Minibinder mutations against a universal stress protein

The target was a universal stress protein, and the sequence used may be a single domain of it: MSYQNILVGVDGSKQADMAFEKAVDTAKTNDAKLYLLSIINGERYPSTGPGGYGFVSHSIYDSAIETMQKKLADYKKKAEAAGIKDVETDVKVGNAKVELAERYPKENDIDLIIIGATGLNVVGRLLVGSTAAYTIREAPCDVTVVKTNLKNQKLDIKETTYPEM

Its binding site consisted of a strand near the C-terminus, together with neighbouring helices and loops. The starting design was a minibinder of 65 residues: EDEDDDDYTIKPLPFSFGGKKLVAFEAVDPNGEEAYFFLKDAPLTPASYREARRRARRLFRSLFR

Here is the predicted structure of the unmutated complex.
């Protein structure tokens, strides 16, 4: 009847942070386990050998993984402080949309994915972003898209805001 | 221009993707934040749609407080 395994992607963007906050509220209401997933978009290369053009690709993965693990630990603390009893974090290297929409949900029995997005509405344009579009189409479970208007977030809330005529 | 009897406006969202119809809803809260809820594989029957709408309302309530 209620969701039990809720997934949100975390990439440090404002829309992902908003989605995280909404996912915490949703997990709390559903008494659900919250999964925080970060994906490092990894390129596959057959490797021309270590001497070809250096190790930039390998160093980027190692450093990026450590950085994301530290960030996820902070998000986990925030979720736990908000009252979520069961929070799991993971960092994966791969294709972001395949990992978020297909592989991770199937492996962890995710029943709701929450995605942040920007831009126009889903109905008025093809889609708000390639990851969101892919997830709505391919996910094995329900999907919620939370849309932020970056323009509204940048405007002074304390000052008069005129909708342009 | 929907009425605002609830804390937020909930509307069905006609949506199909890749030739597949999805049961979906959109909501706008009093602060102007928007959310969209897409149900996977919901049957297209009146009873299923009523349940999907109830689930959507519960979800949006948790999202928008």
């Amino acid at each position: 009847m209620s969701y039990q395994n809720i997934l949100v992607g975390v990439d440090g963007s404002k829309q992902a942070d908003m989605a995280f906050e909404k996912a915490v509220d949703t997990a709390k209401t559903n008494d659900a386990k919250l999964y925080l997933l970060s994906i490092i978009n990894g390129e596959r290369y057959p490797s021309t050998g270590p001497g070809g053009y250096g190790f930039v690709s390998h160093s980027i993965y190692d450093s990026a993984i450590e950085t994301m693990q530290k960030k996820l630990a902070d998000y986990k603390k925030k979720a736990e402080a908000a009252g979520i009893k069961d929070v799991e974090t993971d960092v994966k290297v791969g294709n972001a949309k395949v990992e978020l929409a297909e592989r991770y949900p199937k492996e962890n029995d995710i029943d709701l994915i929450i995605i942040g997005a920007t831009g126009l509405n889903v109905v008025g344009r093809l889609l708000v972003g390639s990851t969101a579009a892919y997830t709505i189409r391919e996910a094995p479970c329900d999907v919620t898209v939370v849309k932020t208007n970056l323009k509204n977030q940048k405007l002074d809330i304390k000052e008069t805001t005129y909708p342009e005529m | 221009e929907d009425e605002d009897d609830d804390d937020y406006t909930i509307k069905p969202l006609p949506f199909s993707f890749g030739g597949k119809k999805l049961v979906a809803f959109e909501a706008v809260d009093p602060n102007g934040e928007e959310a969209y809820f897409f149900l996977k594989d919901a049957p297209l029957t009146p009873a299923s749609y009523r349940e999907a709408r109830r689930r959507a309302r519960r979800l949006f309530r948790s999202l928008f407080r």

All structures and binding outcomes described here were computed, and none was measured.

At the start, the binder's third strand paired with the target's strand, with backbone hydrogen bonds from binder E34, Y36 and F38 to target K147, V145 and V143, respectively. The binder's first strand lay against target I136, and its helix reached target K22, T26 and T29. Each candidate added mutations to the working design, meaning the best binder so far, and was compared with it. Mutated positions always belonged to the binder.

The first candidate combined L13->W, F17->D, Y36->W and L63->E, and was predicted to impair binding greatly. On the pairing strand, W36 lay against target Y3 and T144, giving up the tyrosine's contacts with V122, V145 and K147. Binder W13 moved from target V123 to R125 and I136, while the new acids at 17 and 63 lost hold of the target's helices. The binder shifted, and its backbone bonds to target V145 and K147 disappeared, so disrupted strand pairing was a likely cause.

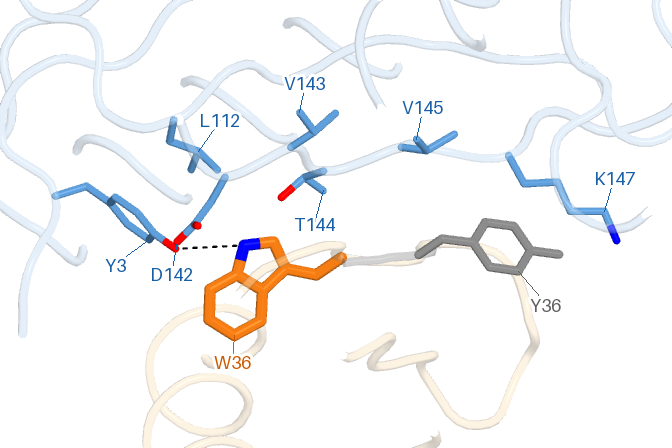
Y36->W is shown near target Y3, T144, V145 and K147, with the old side chain gray, the new one orange and target residues blue. Only one of the repeated predictions is pictured each time, with dashes for its possible hydrogen bonds; a bond that most other predictions lack is treated as absent in the text.

With K40->D and L59->H, predicted affinity fell. In the loop after the pairing strand, binder K40 had hydrogen bonded to the backbone of target A139. The shorter aspartate lost that bond, though it stayed against target P140 and C141. In the binder's helix, H59 gained a hydrogen bond to target T144 and contact with Y3 and L112. Backbone carbonyls at the end of a helix generally suit a positive charge, which may have counted against aspartate near target A139.

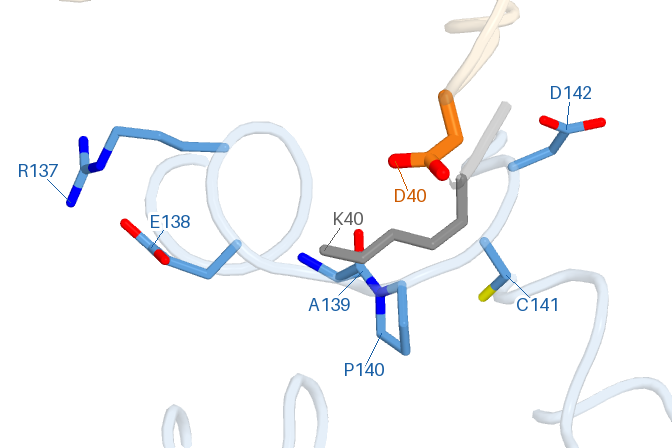
K40->D is shown beside target A139, P140, C141 and D142.

The next candidate carried L13->F, N31->D, L59->H and L63->V. It was predicted to improve binding and became the working design. Where binder L59 had simply rested on target T144, histidine hydrogen bonded to it and touched L112. Binder V63 stayed against target K22 without the earlier backbone bond, F13 lost the contact with target V123, and loop position 31 had no lasting contact in either form. A polar partner for the threonine was a plausible source of the gain, although no mutation was tested alone.

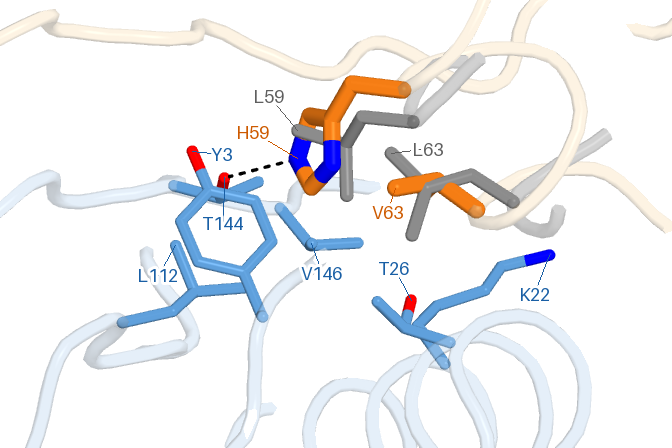
L59->H and L63->V are shown with target K22, T26, L112 and T144.

The pair E34->D and S62->T was disfavored by the calculation. Binder E34 had lain along target K147 and formed a salt bridge with it. Aspartate, one carbon shorter, kept the backbone bond but traded the salt bridge for a hydrogen bond to target N149, and the binder moved. In its helix, T62 touched target T26 as well as T29, which apparently did not compensate.

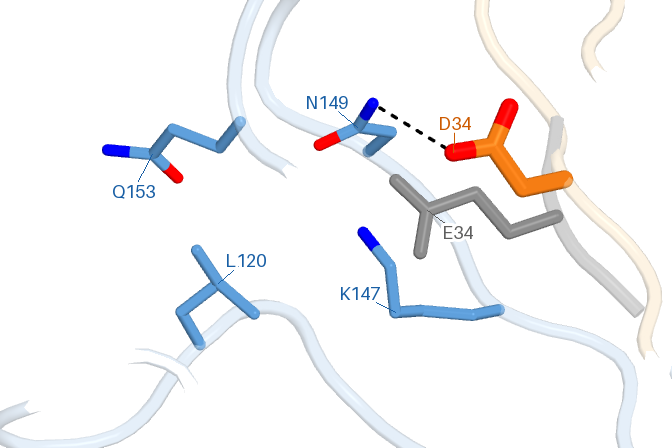
E34->D is shown near target K147 and N149.

When F15->L, E33->F, L39->K and V63->N were combined, predicted affinity fell sharply. Binder F15 had rested on target I136, E33 and V63 had both engaged target K22, and L39 had only grazed target D142. The candidate could not be placed reliably, so its new contacts were unknown. Phenylalanine could not have kept the salt bridge made by E33, which was one possible cost.

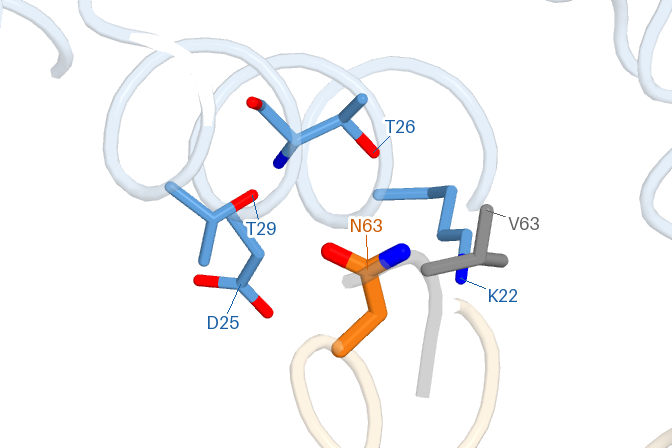
V63->N is shown with target K22, D25, T26 and T29.

A candidate with E34->Y, Y36->H, L39->H and H59->L was a much poorer predicted binder. Both mutated strand positions kept their backbone bonds, but Y34 lost the salt bridge to target K147, and H36 no longer lay against target L120 or K147. Returning to leucine at 59 removed the hydrogen bond to target T144, while position 39 stayed at the margin. The binder shifted, perhaps because several side-chain anchors went at once.

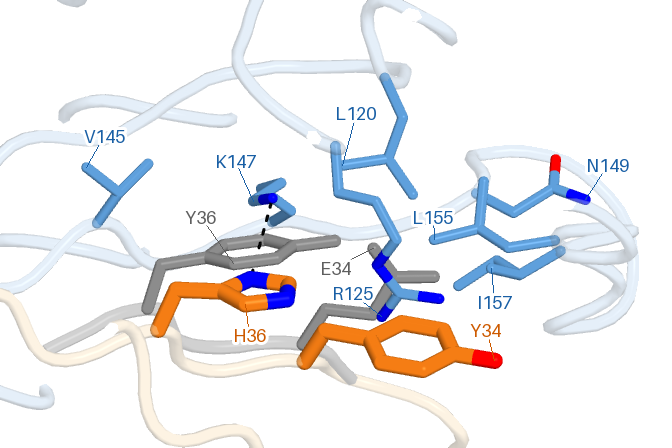
E34->Y and Y36->H are shown near target L120, V145 and K147.

Together, Y36->Q and L39->G were predicted to diminish binding greatly. Glutamine kept the backbone bond to target V145 and contact with K147, but lost the ring's contact with L120. The binder moved, breaking the E34 salt bridge and parting F37 from target Y3, although D29 gained a salt bridge to target K22. Position 39 hardly met the target in either form, but glycine may have loosened the backbone at the end of the pairing strand.

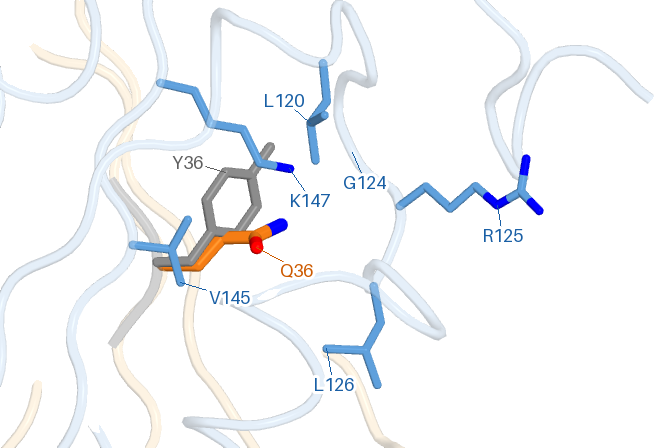
Y36->Q is shown beside target L120, V145 and K147.

The mutations F38->V and R65->E were predicted to impair binding. On the pairing strand, binder F38 had covered a hydrophobic patch formed by target I136, V143 and V145. Valine kept the backbone bond, but its small side chain reached only I136. The binder's terminal residue, 65, merely brushed target D25 before and after. Reduced burial of the patch seemed the likelier cause, though a new negative charge near D25 could have contributed.

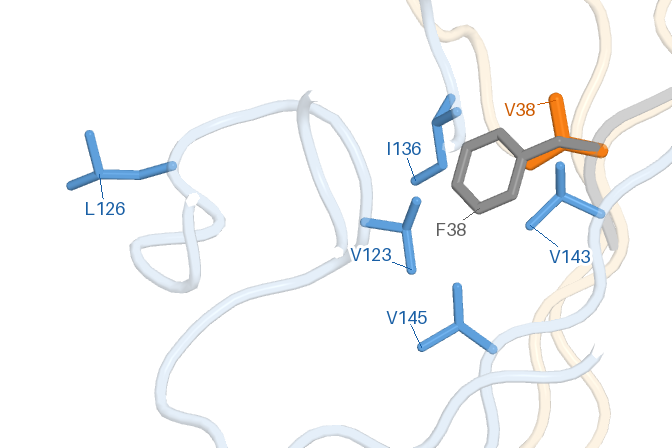
F38->V is shown with target I136, V143 and V145.

Another candidate brought E34->H, R58->K, V63->E and R65->N, and was strongly disfavored by the calculation. Binder E34 had formed a salt bridge with target K147 and V63 had leaned on target K22, whereas the two arginines had been peripheral. No dependable binding arrangement emerged, so there were no new contacts to explain the result.

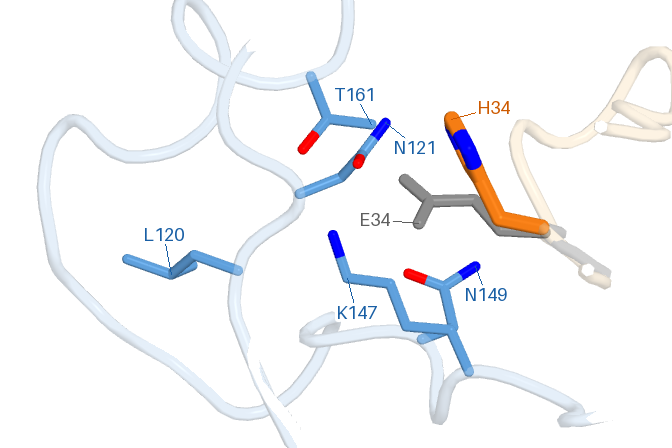
E34->H is shown near target L120, K147 and N149.

With E34->Q, Y36->E, F37->L and R53->Y, predicted affinity was essentially unchanged, and the working design was retained. The binder shifted, with Q34 lying along target K147 and L150, and E36 forming the salt bridge to K147 that position 34 had lost. Binder L37 only skimmed target Y3 and D142, where phenylalanine had sat firmly, and helix position 53 stayed clear of the target. Relocating the acid along the strand may have offset the losses.

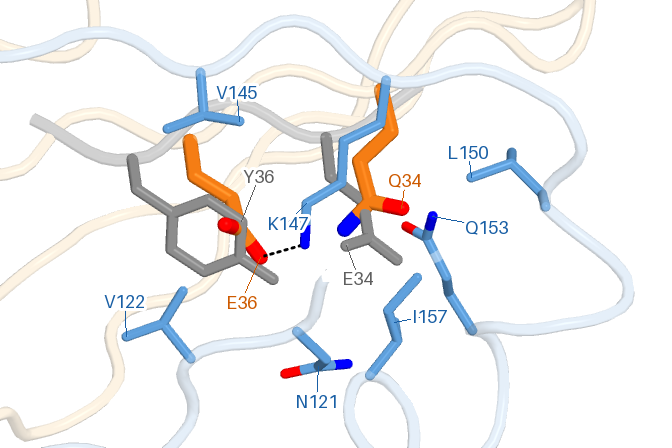
Y36->E and E34->Q are shown with target V145, K147 and L150.

The pair F37->N and H59->F gave a far poorer predicted binder, whose position on the target was uncertain. Binder F37 had contacted target Y3 and D142, and H59 had hydrogen bonded to target T144 nearby. Asparagine offers little nonpolar surface and the phenylalanine ring cannot make that bond, so either mutation could have been responsible.

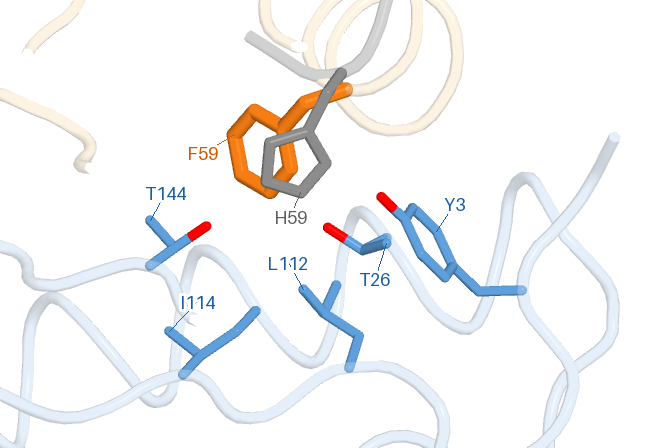
H59->F is shown beside target Y3, L112 and T144.

Introducing F17->L and E26->H was predicted to boost binding, and both were carried into the working design. On the binder's first strand, leucine rested against target R137 just as phenylalanine had. Position 26, on the second strand, made no persistent contact with the target in either form. The contacts therefore did not explain the gain.

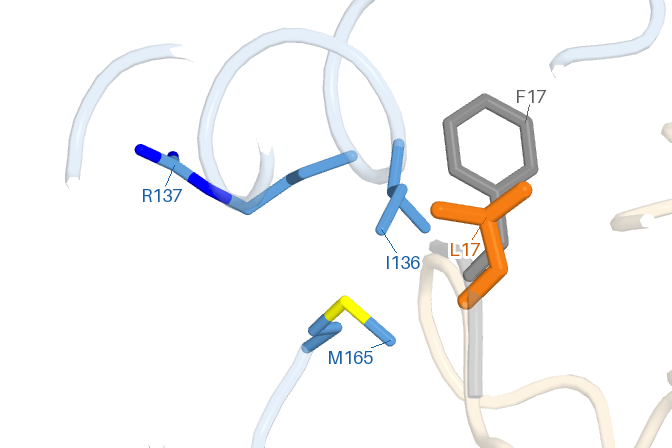
F17->L is shown near target I136 and R137.

The combination of E33->D, E34->W, R55->N and S62->N was predicted to impair binding severely. Binder D33 kept the salt bridge to target K22 but left M18 for T148 and N149. Binder W34 spread over target A117, V145 and K147, and N62 hydrogen bonded to target T29. However, the binder shifted, and the salt bridges from position 34 to target K147 and from helix position 55 to target D142 were gone. The added contacts apparently could not replace those charge pairs.

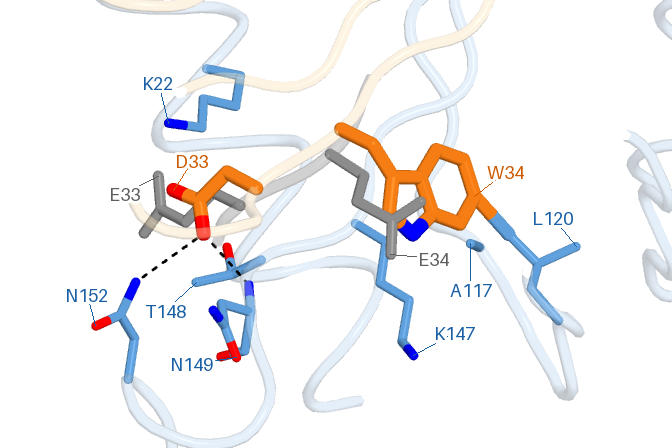
E34->W and E33->D are shown with target K22, A117, K147 and N149.

After F15->V and K40->D, predicted affinity fell steeply. On the first strand, V15 lost the contact that the larger phenylalanine had made with target I136. Binder D40 lost the hydrogen bond to target A139 and the contact with P140, and the binder moved. Both mutations removed contacts around the end of the same target helix, which may have compounded the damage.

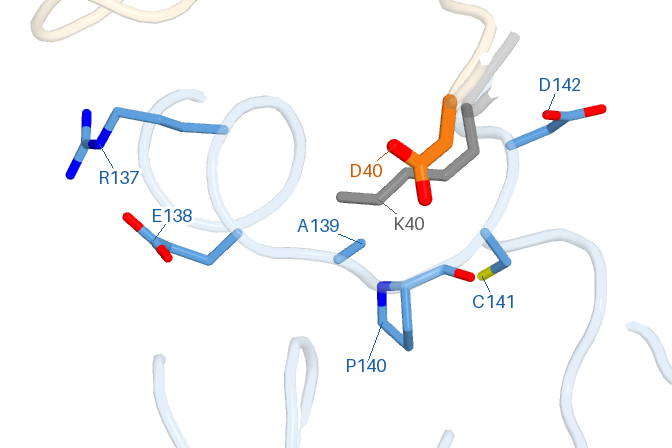
K40->D is shown near target A139, P140 and C141.

A candidate pairing F37->L with K40->D was disfavored by the calculation. Leucine gave up close contact with target Y3, which binder H59 now touched, and D40 again let go of target A139 and P140. Since L37 had been tolerated in an earlier combination and every candidate with D40 had fared worse, the aspartate was the stronger suspect.

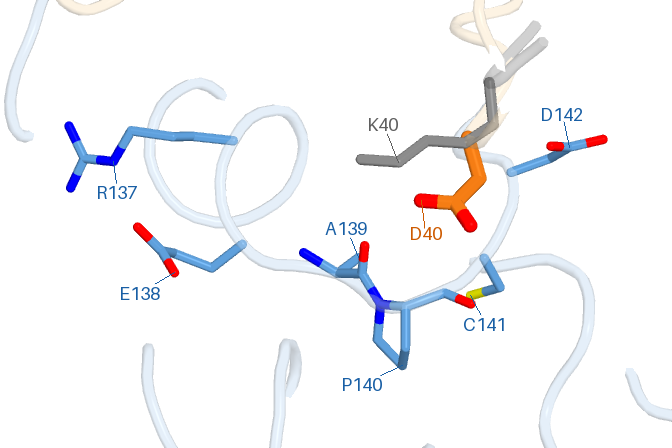
K40->D is shown alongside target residues R137 through D142.

The set K21->L, E34->L, A35->L and S62->Q was predicted to diminish binding. Binder L21 reached target Y162, L35 met target K22 and V146, and Q62 exchanged contact with target T26 for a hydrogen bond to N30. Binder D29 also gained a salt bridge to target K22. Yet L34 retained only its backbone bond to target K147, and losing the glutamate's charge and side-chain contact may have outweighed these additions.

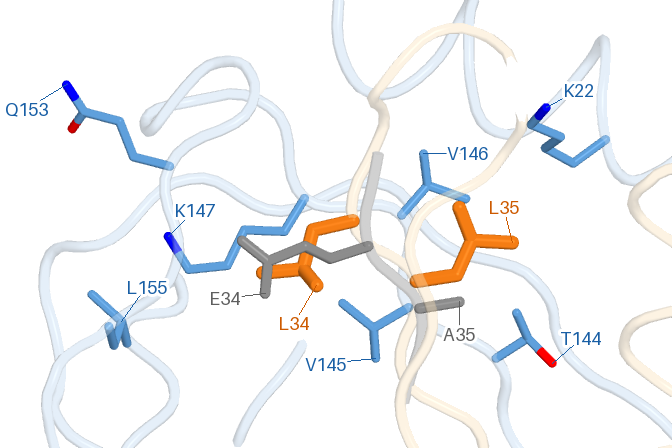
E34->L and A35->L are shown with target K22, V146 and K147.

The best design overall carried L13->F, F17->L, E26->H, N31->D, L59->H and L63->V. It was a far better predicted binder than the start, with a confidently modelled interface: EDEDDDDYTIKPFPFSLGGKKLVAFHAVDPDGEEAYFFLKDAPLTPASYREARRRARRHFRSVFR

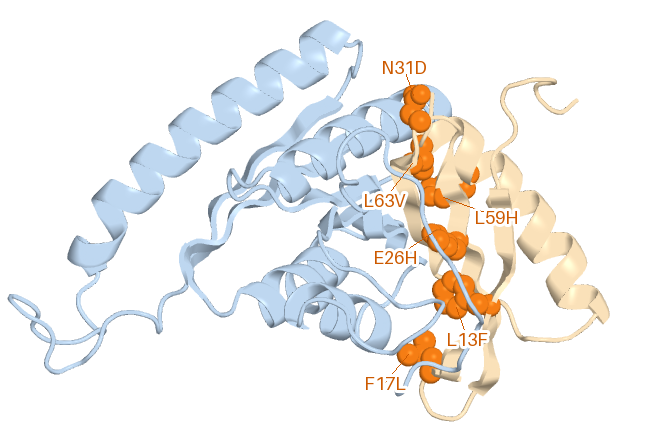
The whole final complex is shown with the target pale blue, the binder pale orange and the side chains that differ from the start as orange spheres.

Overall, the predictions favored a binder that paired positions 34, 36 and 38 with the target's strand and matched the surrounding charges. That meant an acid at binder 33 for target K22, arginine at 55 for target D142, and glutamate at 34 for target K147, though a glutamate at 36 appeared able to substitute. They also favored lysine at 40 for the backbone of target A139 and histidine at 59 for target T144. Nonpolar contact came from binder F15 and F38 on target I136, F13 and Y36 on target V122, F37 on target Y3, L17 on target R137 and V63 on target K22.

Because mutations always came in groups, the preferences at single positions remained inferences. The calculation disfavored candidates that left target K147 without an acidic partner, shrank binder F15 or F38, put aspartate at 17 or 40, or placed a polar side chain at 63. Extra bulk elsewhere did not rescue predicted binding in candidates that had lost the salt bridge to target K147.